The target, a metal-binding protein from Rhodobacterales, has the sequence: MTHRIVVCSTCEGTDGKGFAARLRVALSERRMEFTVQDHDCMSNCARPLSVAFSAPGKATYLFGDIDPAGDLEDTLAFAALYAECADGWIEDARPAGRLRQCLIGRVPG

The starting design, a 69-residue minibinder, has the sequence: SMEEIFEEFLEAAEEAAKEAESKEEYRRLVMQIYDKVVEENPEWTDDDVIRFRRRAMKEAEEILEEYLS

Modelled complex:
């Protein structure tokens, strides 16, 4: 089962493609099995950068206001929490730093 | 109480709207205010944060439209 991160690649004013590229490199270096997918629009351009996490049988998470320059490490911290959680419902996202503040919503899997 | 914190957030956001020279600067200031509020309330659950964020950001954008649009 492959975990998926979706990064908005078309929102003006943010470097979503650059963020996705750096994220792919960092995930590979940490041997974390995530697929990073660029998507044209996630209908959240008012809160760029938008990032979503999903996996079969796990909760889906949507984030906005991600800072491509400053939030890479916190995104990776969330990825680790998400990967370790069997149902994807993270009870305490404080270890993910600023991503916790960026959380727009979550839907159980 | 969360209502008191929300009212303080709105007061700070209005002050930010008066100081900001652009929409981008305003949104940056609002995010700084918001981040500090969450940091100052460590007892909030993730659901509390989601609920506060949704309300806070909606109202902050209405303020933006009033002052800078």
């Amino acid at each position: 089962m492959t975990h998926r991160i979706v990064v908005c690649s078309t929102c003006e004013g943010t470097d979503g493609k650059g963020f996705a590229a750096r994220l792919r490199v960092a995930l590979s270096e940490r041997r974390m099995e995530f697929t990073v997918q660029d998507h044209d629009c996630m209908s959240n351009c008012a809160r760029p950068l938008s990032v979503a996490f999903s996996a079969p049988g796990k909760a889906t998470y949507l984030f906005g206001d991600i800072d491509p320059a400053g939030d890479l490490e916190d995104t990776l911290a969330f990825a680790a929490l998400y990967a370790e959680c069997a149902d994807g419902w993270i009870e305490d996202a404080r270890p993910a730093g600023r991503l916790r503040q960026c959380l727009i919503g979550r839907v159980p899997g | 109480s969360m209502e008191e914190i929300f009212e303080e957030f709105l007061e700070a956001a209005e002050e930010a709207a008066k100081e900001a020279e652009s929409k981008e600067e305003y949104r940056r200031l609002v995010m700084q205010i918001y981040d500090k509020v969450v940091e100052e309330n460590p007892e909030w659950t993730d659901d509390d944060v989601i609920r506060f964020r949704r309300r806070a950001m909606k109202e902050a954008e209405e303020i933006l439209e009033e002052y800078l649009s």

The site spans a target loop around Ala93, a helical stretch bearing Arg98, Arg100 and Gln101, and the segment from Leu103 to Arg106, with Arg47 and Asp65 on neighbouring loops. The binder meets it with helices 2 and 3 and their connecting loop. All structures and changes in binding described here are computed, not measured. Each mutant is built on and compared with the baseline, the best design so far.

The mutant E39T, W44Q, D46V and E61W gives a predicted loss. In the baseline, binder Asp46 pairs with target Arg100 and hydrogen-bonds to the backbone of target Ala93, while binder Glu61 pairs with target Arg47. Removing both salt bridges may contribute, but the mutant cannot be placed reliably and no substitution is isolated.

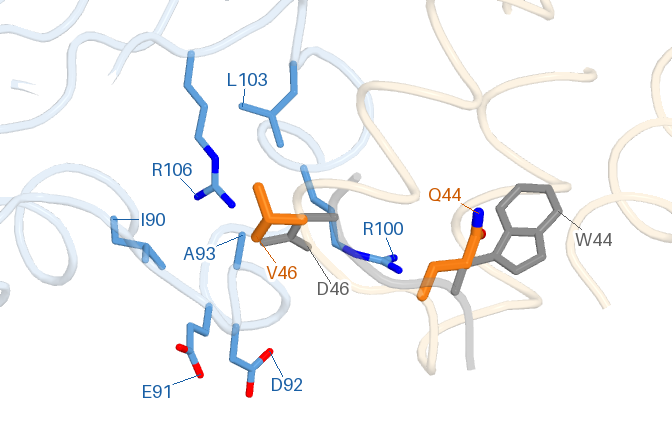
D46V and W44Q near target Asp92, Ala93 and Arg100, with old side chains gray, new ones orange and target residues blue. Throughout, dashed lines are the polar contacts of just the one model drawn; the description keeps to bonds found in a majority of the models.

Y34R alone comes out behind in the prediction. Binder Tyr34, on helix 2, rests against target Gln101 and hydrogen-bonds to its backbone. With arginine no dependable binding mode emerges, suggesting that the ring helps seat this baseline.

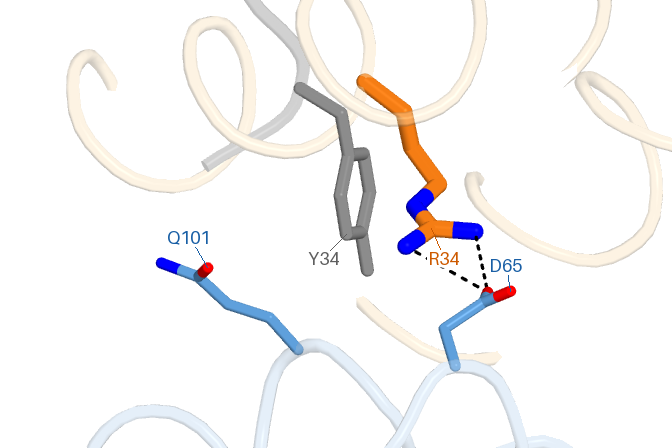
Y34R with target Asp65 and Gln101.

D35G gives a predicted gain and is carried forward. Helix 2 loses a salt bridge to target Arg98, and the glycine only grazes target Gln101, but binder Arg53 gains contact with target Ile104. Removing the side chain may let the helices settle more favourably.

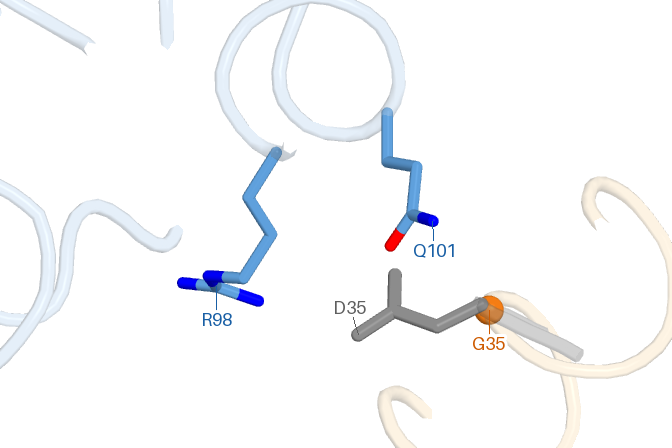
D35G beside target Arg98 and Gln101.

With T45V, D46T, I50V and R53Y, predicted affinity is far lower. The substitutions remove the charges that pair with target Arg100 and Asp65 and shorten binder Ile50, which lies against target Leu103. Helix 3 plausibly loses several supports at once, though its new position is uncertain.

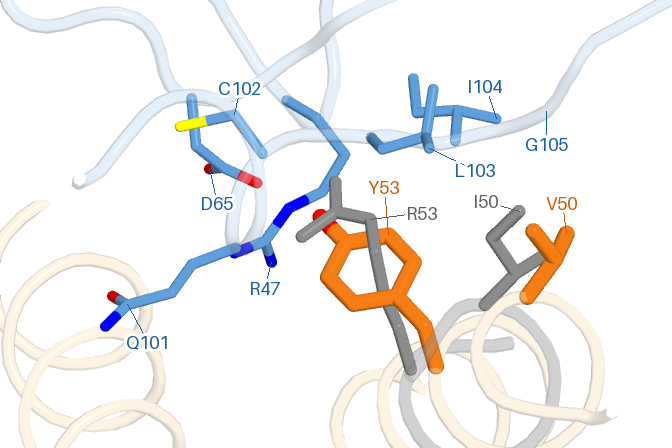
R53Y and I50V overlaid on the baseline pose, near target Asp65, Leu103 and Ile104.

The combination V38I, D46S, V49F and R53Q ranks far lower. The same salt bridges are forfeited, and a bulky ring replaces binder Val49, which only brushes target Arg100. Without a trustworthy model of the complex, lost charge cannot be distinguished from crowding.

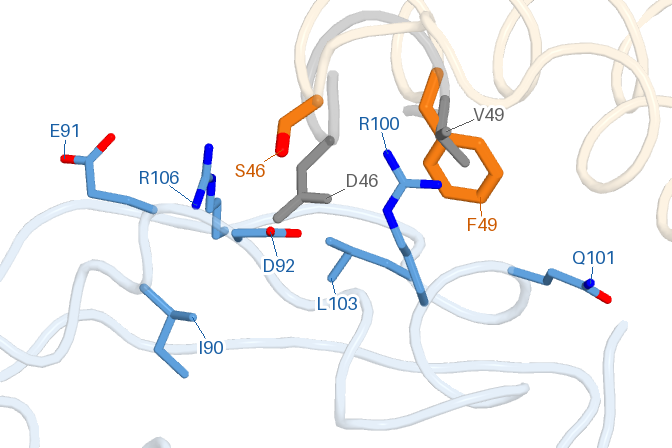
D46S and V49F overlaid on the baseline pose, near target Asp92, Arg100 and Gln101.

E39L with D46E produces a large predicted loss. Binder Glu39 has only marginal contact with target Gln101, whereas binder Asp46 fits closely against target Asp92, Ala93 and Arg100. Glutamate keeps the charge but may carry it too far, an inference the mutant's unresolved placement cannot confirm.

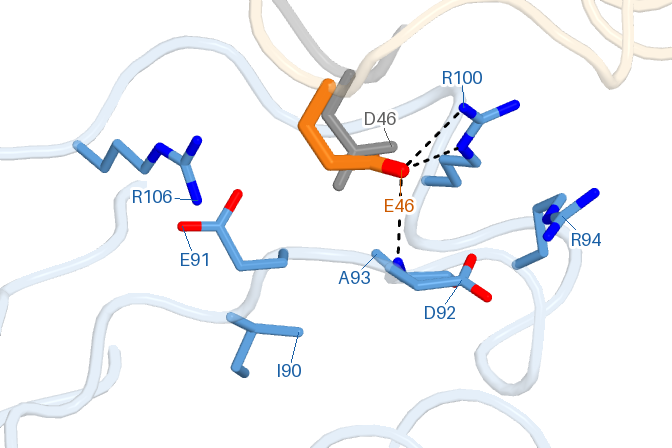
D46E among target Asp92, Ala93 and Arg100.

Under E24D, M31I, Y34Q and G35N, the modelled interface deteriorates sharply. All lie on helix 2, where binder Met31 touches target Asp65 and binder Tyr34 holds target Gln101. As with Y34R, no convincing complex forms, so loss of the tyrosine is a possible cause.

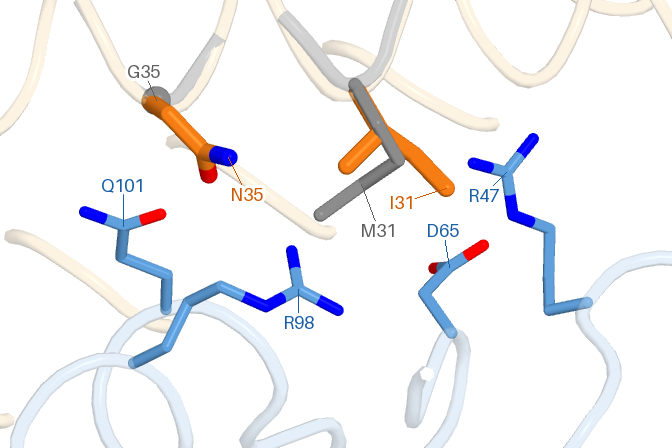
M31I and G35N overlaid on the baseline pose, near target Asp65, Arg98 and Gln101.

The mutant E39V, E43S, R53H and E61F comes out far behind in the prediction. Phenylalanine cannot reproduce the salt bridge from binder Glu61 to target Arg47, and a mostly neutral histidine is a poor replacement for arginine opposite target Asp65. Either could matter, but the new contacts are undetermined.

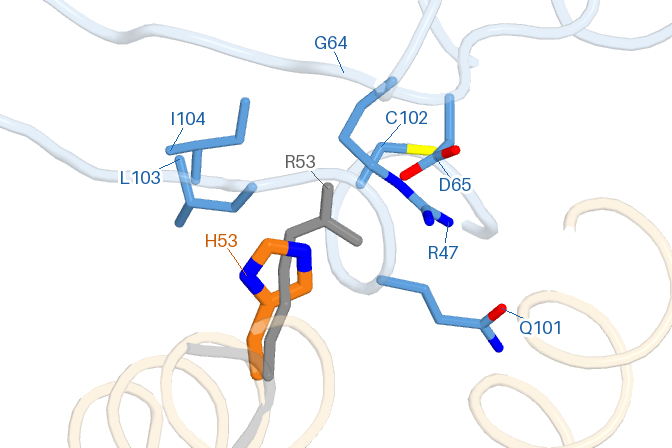
R53H overlaid on the baseline pose, near target Arg47, Asp65 and Ile104.

E39D leaves predicted affinity essentially unchanged and is not kept. The shorter acid turns a glancing contact with target Gln101 into a hydrogen bond, which may gain little because both groups can already bond to water.

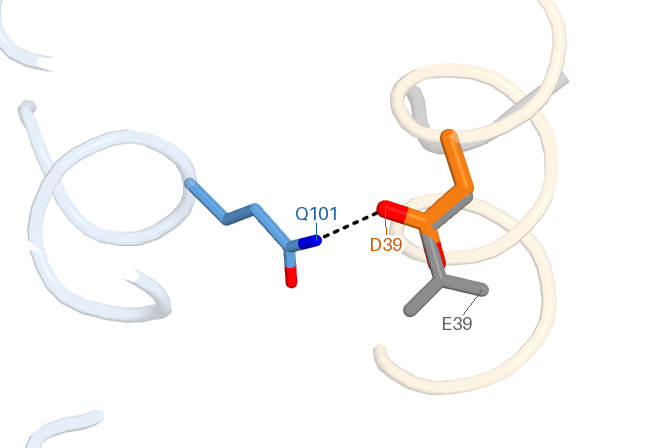
E39D next to target Gln101.

M57R ranks lower. Binder Met57, on helix 3, lies against target Arg47. Arginine preserves that contact and adds a salt bridge to target Asp65, but brings positive charge close to target Arg47. The repulsion probably outweighs the new pairing.

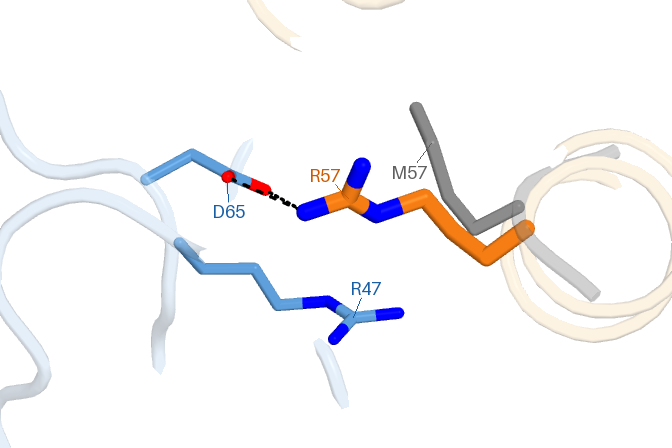
M57R with target Arg47 and Asp65.

With Y34R, V38I, R53N and M57V, the modelled interface improves, and all four enter the baseline. Binder Arg34 takes over the salt bridge to target Asp65, while binder Asn53 hydrogen-bonds to the backbone of target Gln101 and Leu103. Binder Ile38 and Val57 retain their predecessors' partners, and binder Ile50 extends onto target Ile104 and Gly105. Y34R was unfavourable alone, so context matters: perhaps it is accommodated once binder Arg53 no longer competes for the same aspartate.

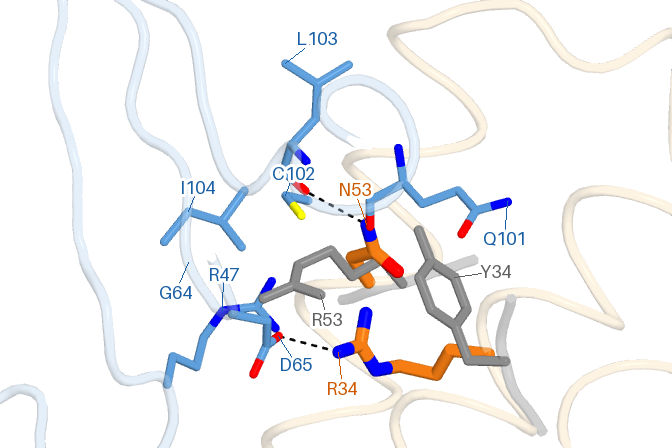
R53N and Y34R among target Asp65, Gln101 and Leu103.

R27I with N53W makes predicted affinity much lower. Binder Ile27 sits more fully against target Ala46, while binder Trp53 exchanges the asparagine's backbone hydrogen bonds for contact with target Arg47 and Ile104. Bulk appears to be poor compensation for an amide that satisfies the target's backbone.

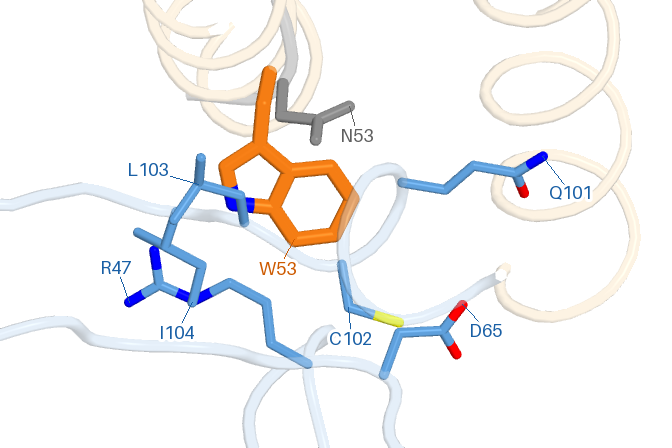
N53W near target Arg47, Gln101, Leu103 and Ile104.

M31I with E62K comes out ahead in the prediction, and both are retained. Binder Ile31 touches target Asp65 as methionine did, and binder position 62 has no stable contact before or after. Binder Thr45 regains a backbone hydrogen bond to target Arg100, but the contacts do not clearly explain the gain.

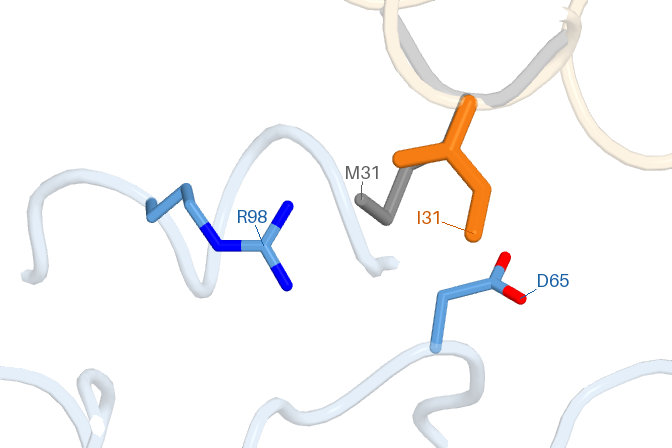
M31I beside target Asp65 and Arg98.

W44D with I50Y ranks far lower. Binder loop position 44 keeps its backbone hydrogen bonds to target Arg94 and Arg100. Binder Ile50 spans target Leu103 through Arg106, whereas tyrosine reaches only Leu103. Binder Asn53 also loses its bond to target Leu103, and binder Arg54 leaves target Ile104, suggesting that the ring displaces helix 3.

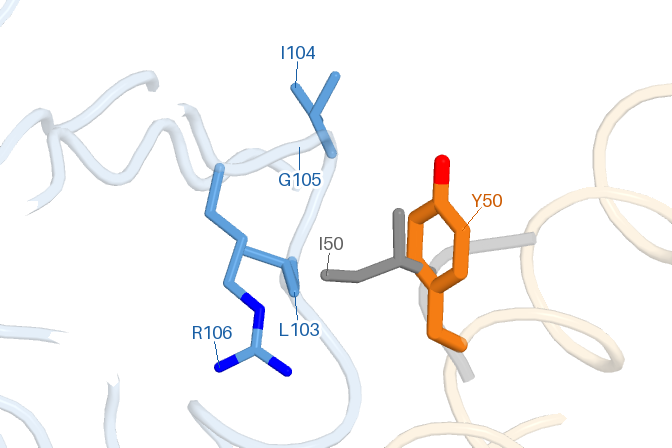
I50Y against target Leu103, Ile104, Gly105 and Arg106.

R34Y, E39P, P42S and I50L together bring a large predicted loss. Binder position 34 gives up the charge that pairs with target Asp65, proline may distort helix 2, and leucine changes the shape facing the target strand. The binding mode is too uncertain to separate these effects.

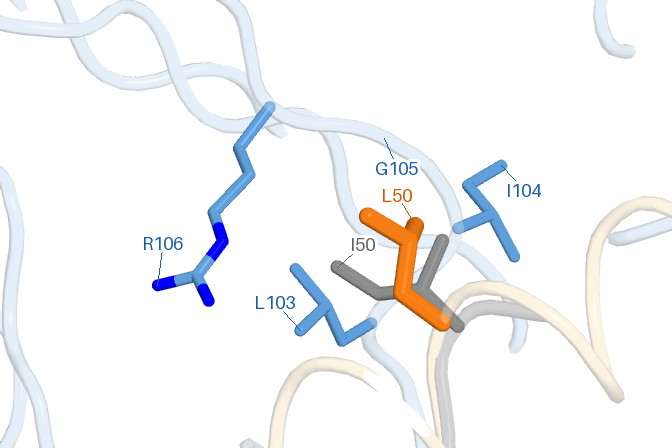
I50L alongside target Leu103 through Arg106.

For D46Q, I50D and R54T, predicted affinity is far lower. In the baseline these helix 3 positions engage target Ala93, Arg100 and Leu103 through Arg106. The mutant finds no reliable orientation, possibly because burying an aspartate in place of binder Ile50 is costly.

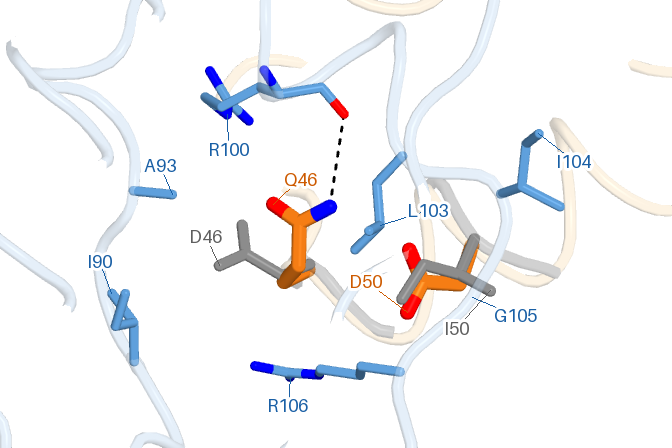
D46Q and I50D near target Ala93, Arg100, Leu103 and Arg106.

E4N, D46L and V57Y yield a predicted gain and are carried forward. Binder Leu46 trades the aspartate's polar bonds for packing against target Ile90, Ala93, Leu103 and Arg106, and removes a negative charge beside target Asp92. Binder Tyr57 remains on target Arg47, while binder Asn4 makes no lasting contact. Backbone bonds also shift, with binder Ile38 and Asn41 engaging target Arg100 as the loop releases target Arg94. Better packing is a plausible cause, but no single substitution can be credited.

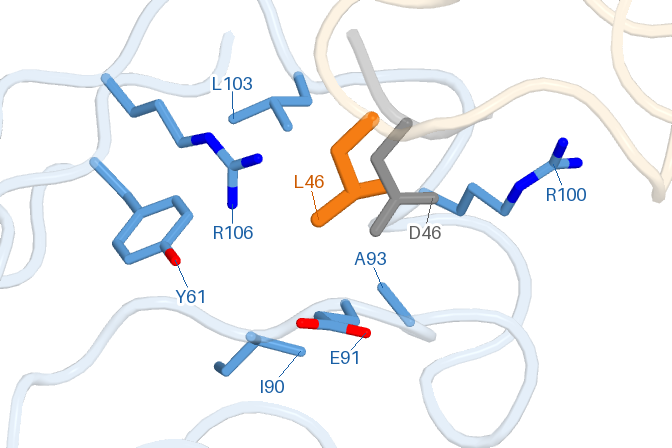
D46L among target Ile90, Ala93, Leu103 and Arg106.

Y26V with L46D ranks about level, and the baseline stands. Binder position 26 stays clear of the target, while binder Asp46 recovers its bonds to target Ala93 and Arg100. Unless Y26V masks a difference, aspartate and leucine are comparable here, which cautions against attributing the preceding gain to leucine.

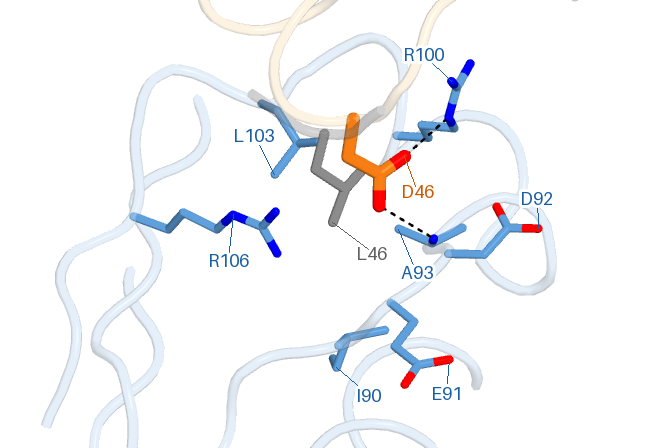
L46D among target Asp92, Ala93, Arg100 and Leu103.

The best design carries E4N, M31I, Y34R, D35G, V38I, D46L, R53N, M57Y and E62K. It ranks far higher than the start, and its interface is predicted with confidence.

Its sequence is: SMENIFEEFLEAAEEAAKEAESKEEYRRLVIQIRGKVIEENPEWTLDDVIRFNRRAYKEAEKILEEYLS

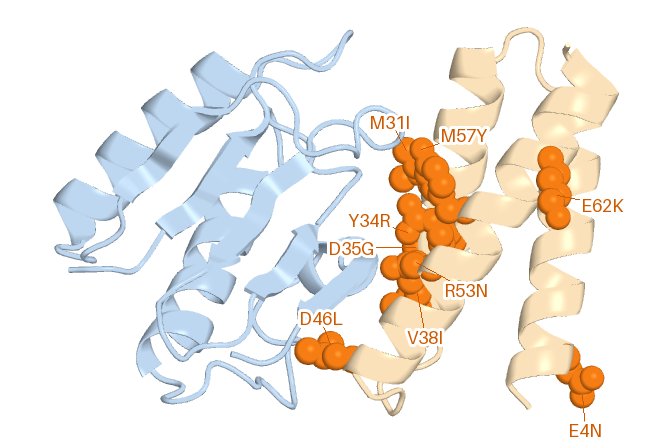
The final complex, with the target pale blue, the binder pale orange and side chains that differ from the start as orange spheres.

The predictions favour a binder whose helix 3 fits closely along target Leu103 to Arg106. Binder Ile50 supplies branched hydrophobic packing, Asn53 a short amide for the target backbone, and Arg54 a further bond to that backbone, while binder Asp47 pairs with target Arg106. Binder position 46 accepts either aspartate, which pairs with target Arg100, or leucine, which packs into the nearby nonpolar surface. Position 57 suits an uncharged side chain against target Arg47.

On helix 2, the predictions favour glycine over aspartate at 35, aliphatic residues at 31 and 38, and arginine at 34 to meet target Asp65, although that arginine is supported only alongside its companion substitutions, including R53N. The binder's connecting loop holds target Arg100 through backbone hydrogen bonds.

The predictions disfavour arginine at binder position 57 and, less directly, aromatic rings at 53 or replacement of Ile50. Every mutant with either of the latter changes ranks far lower, though each also carries other substitutions.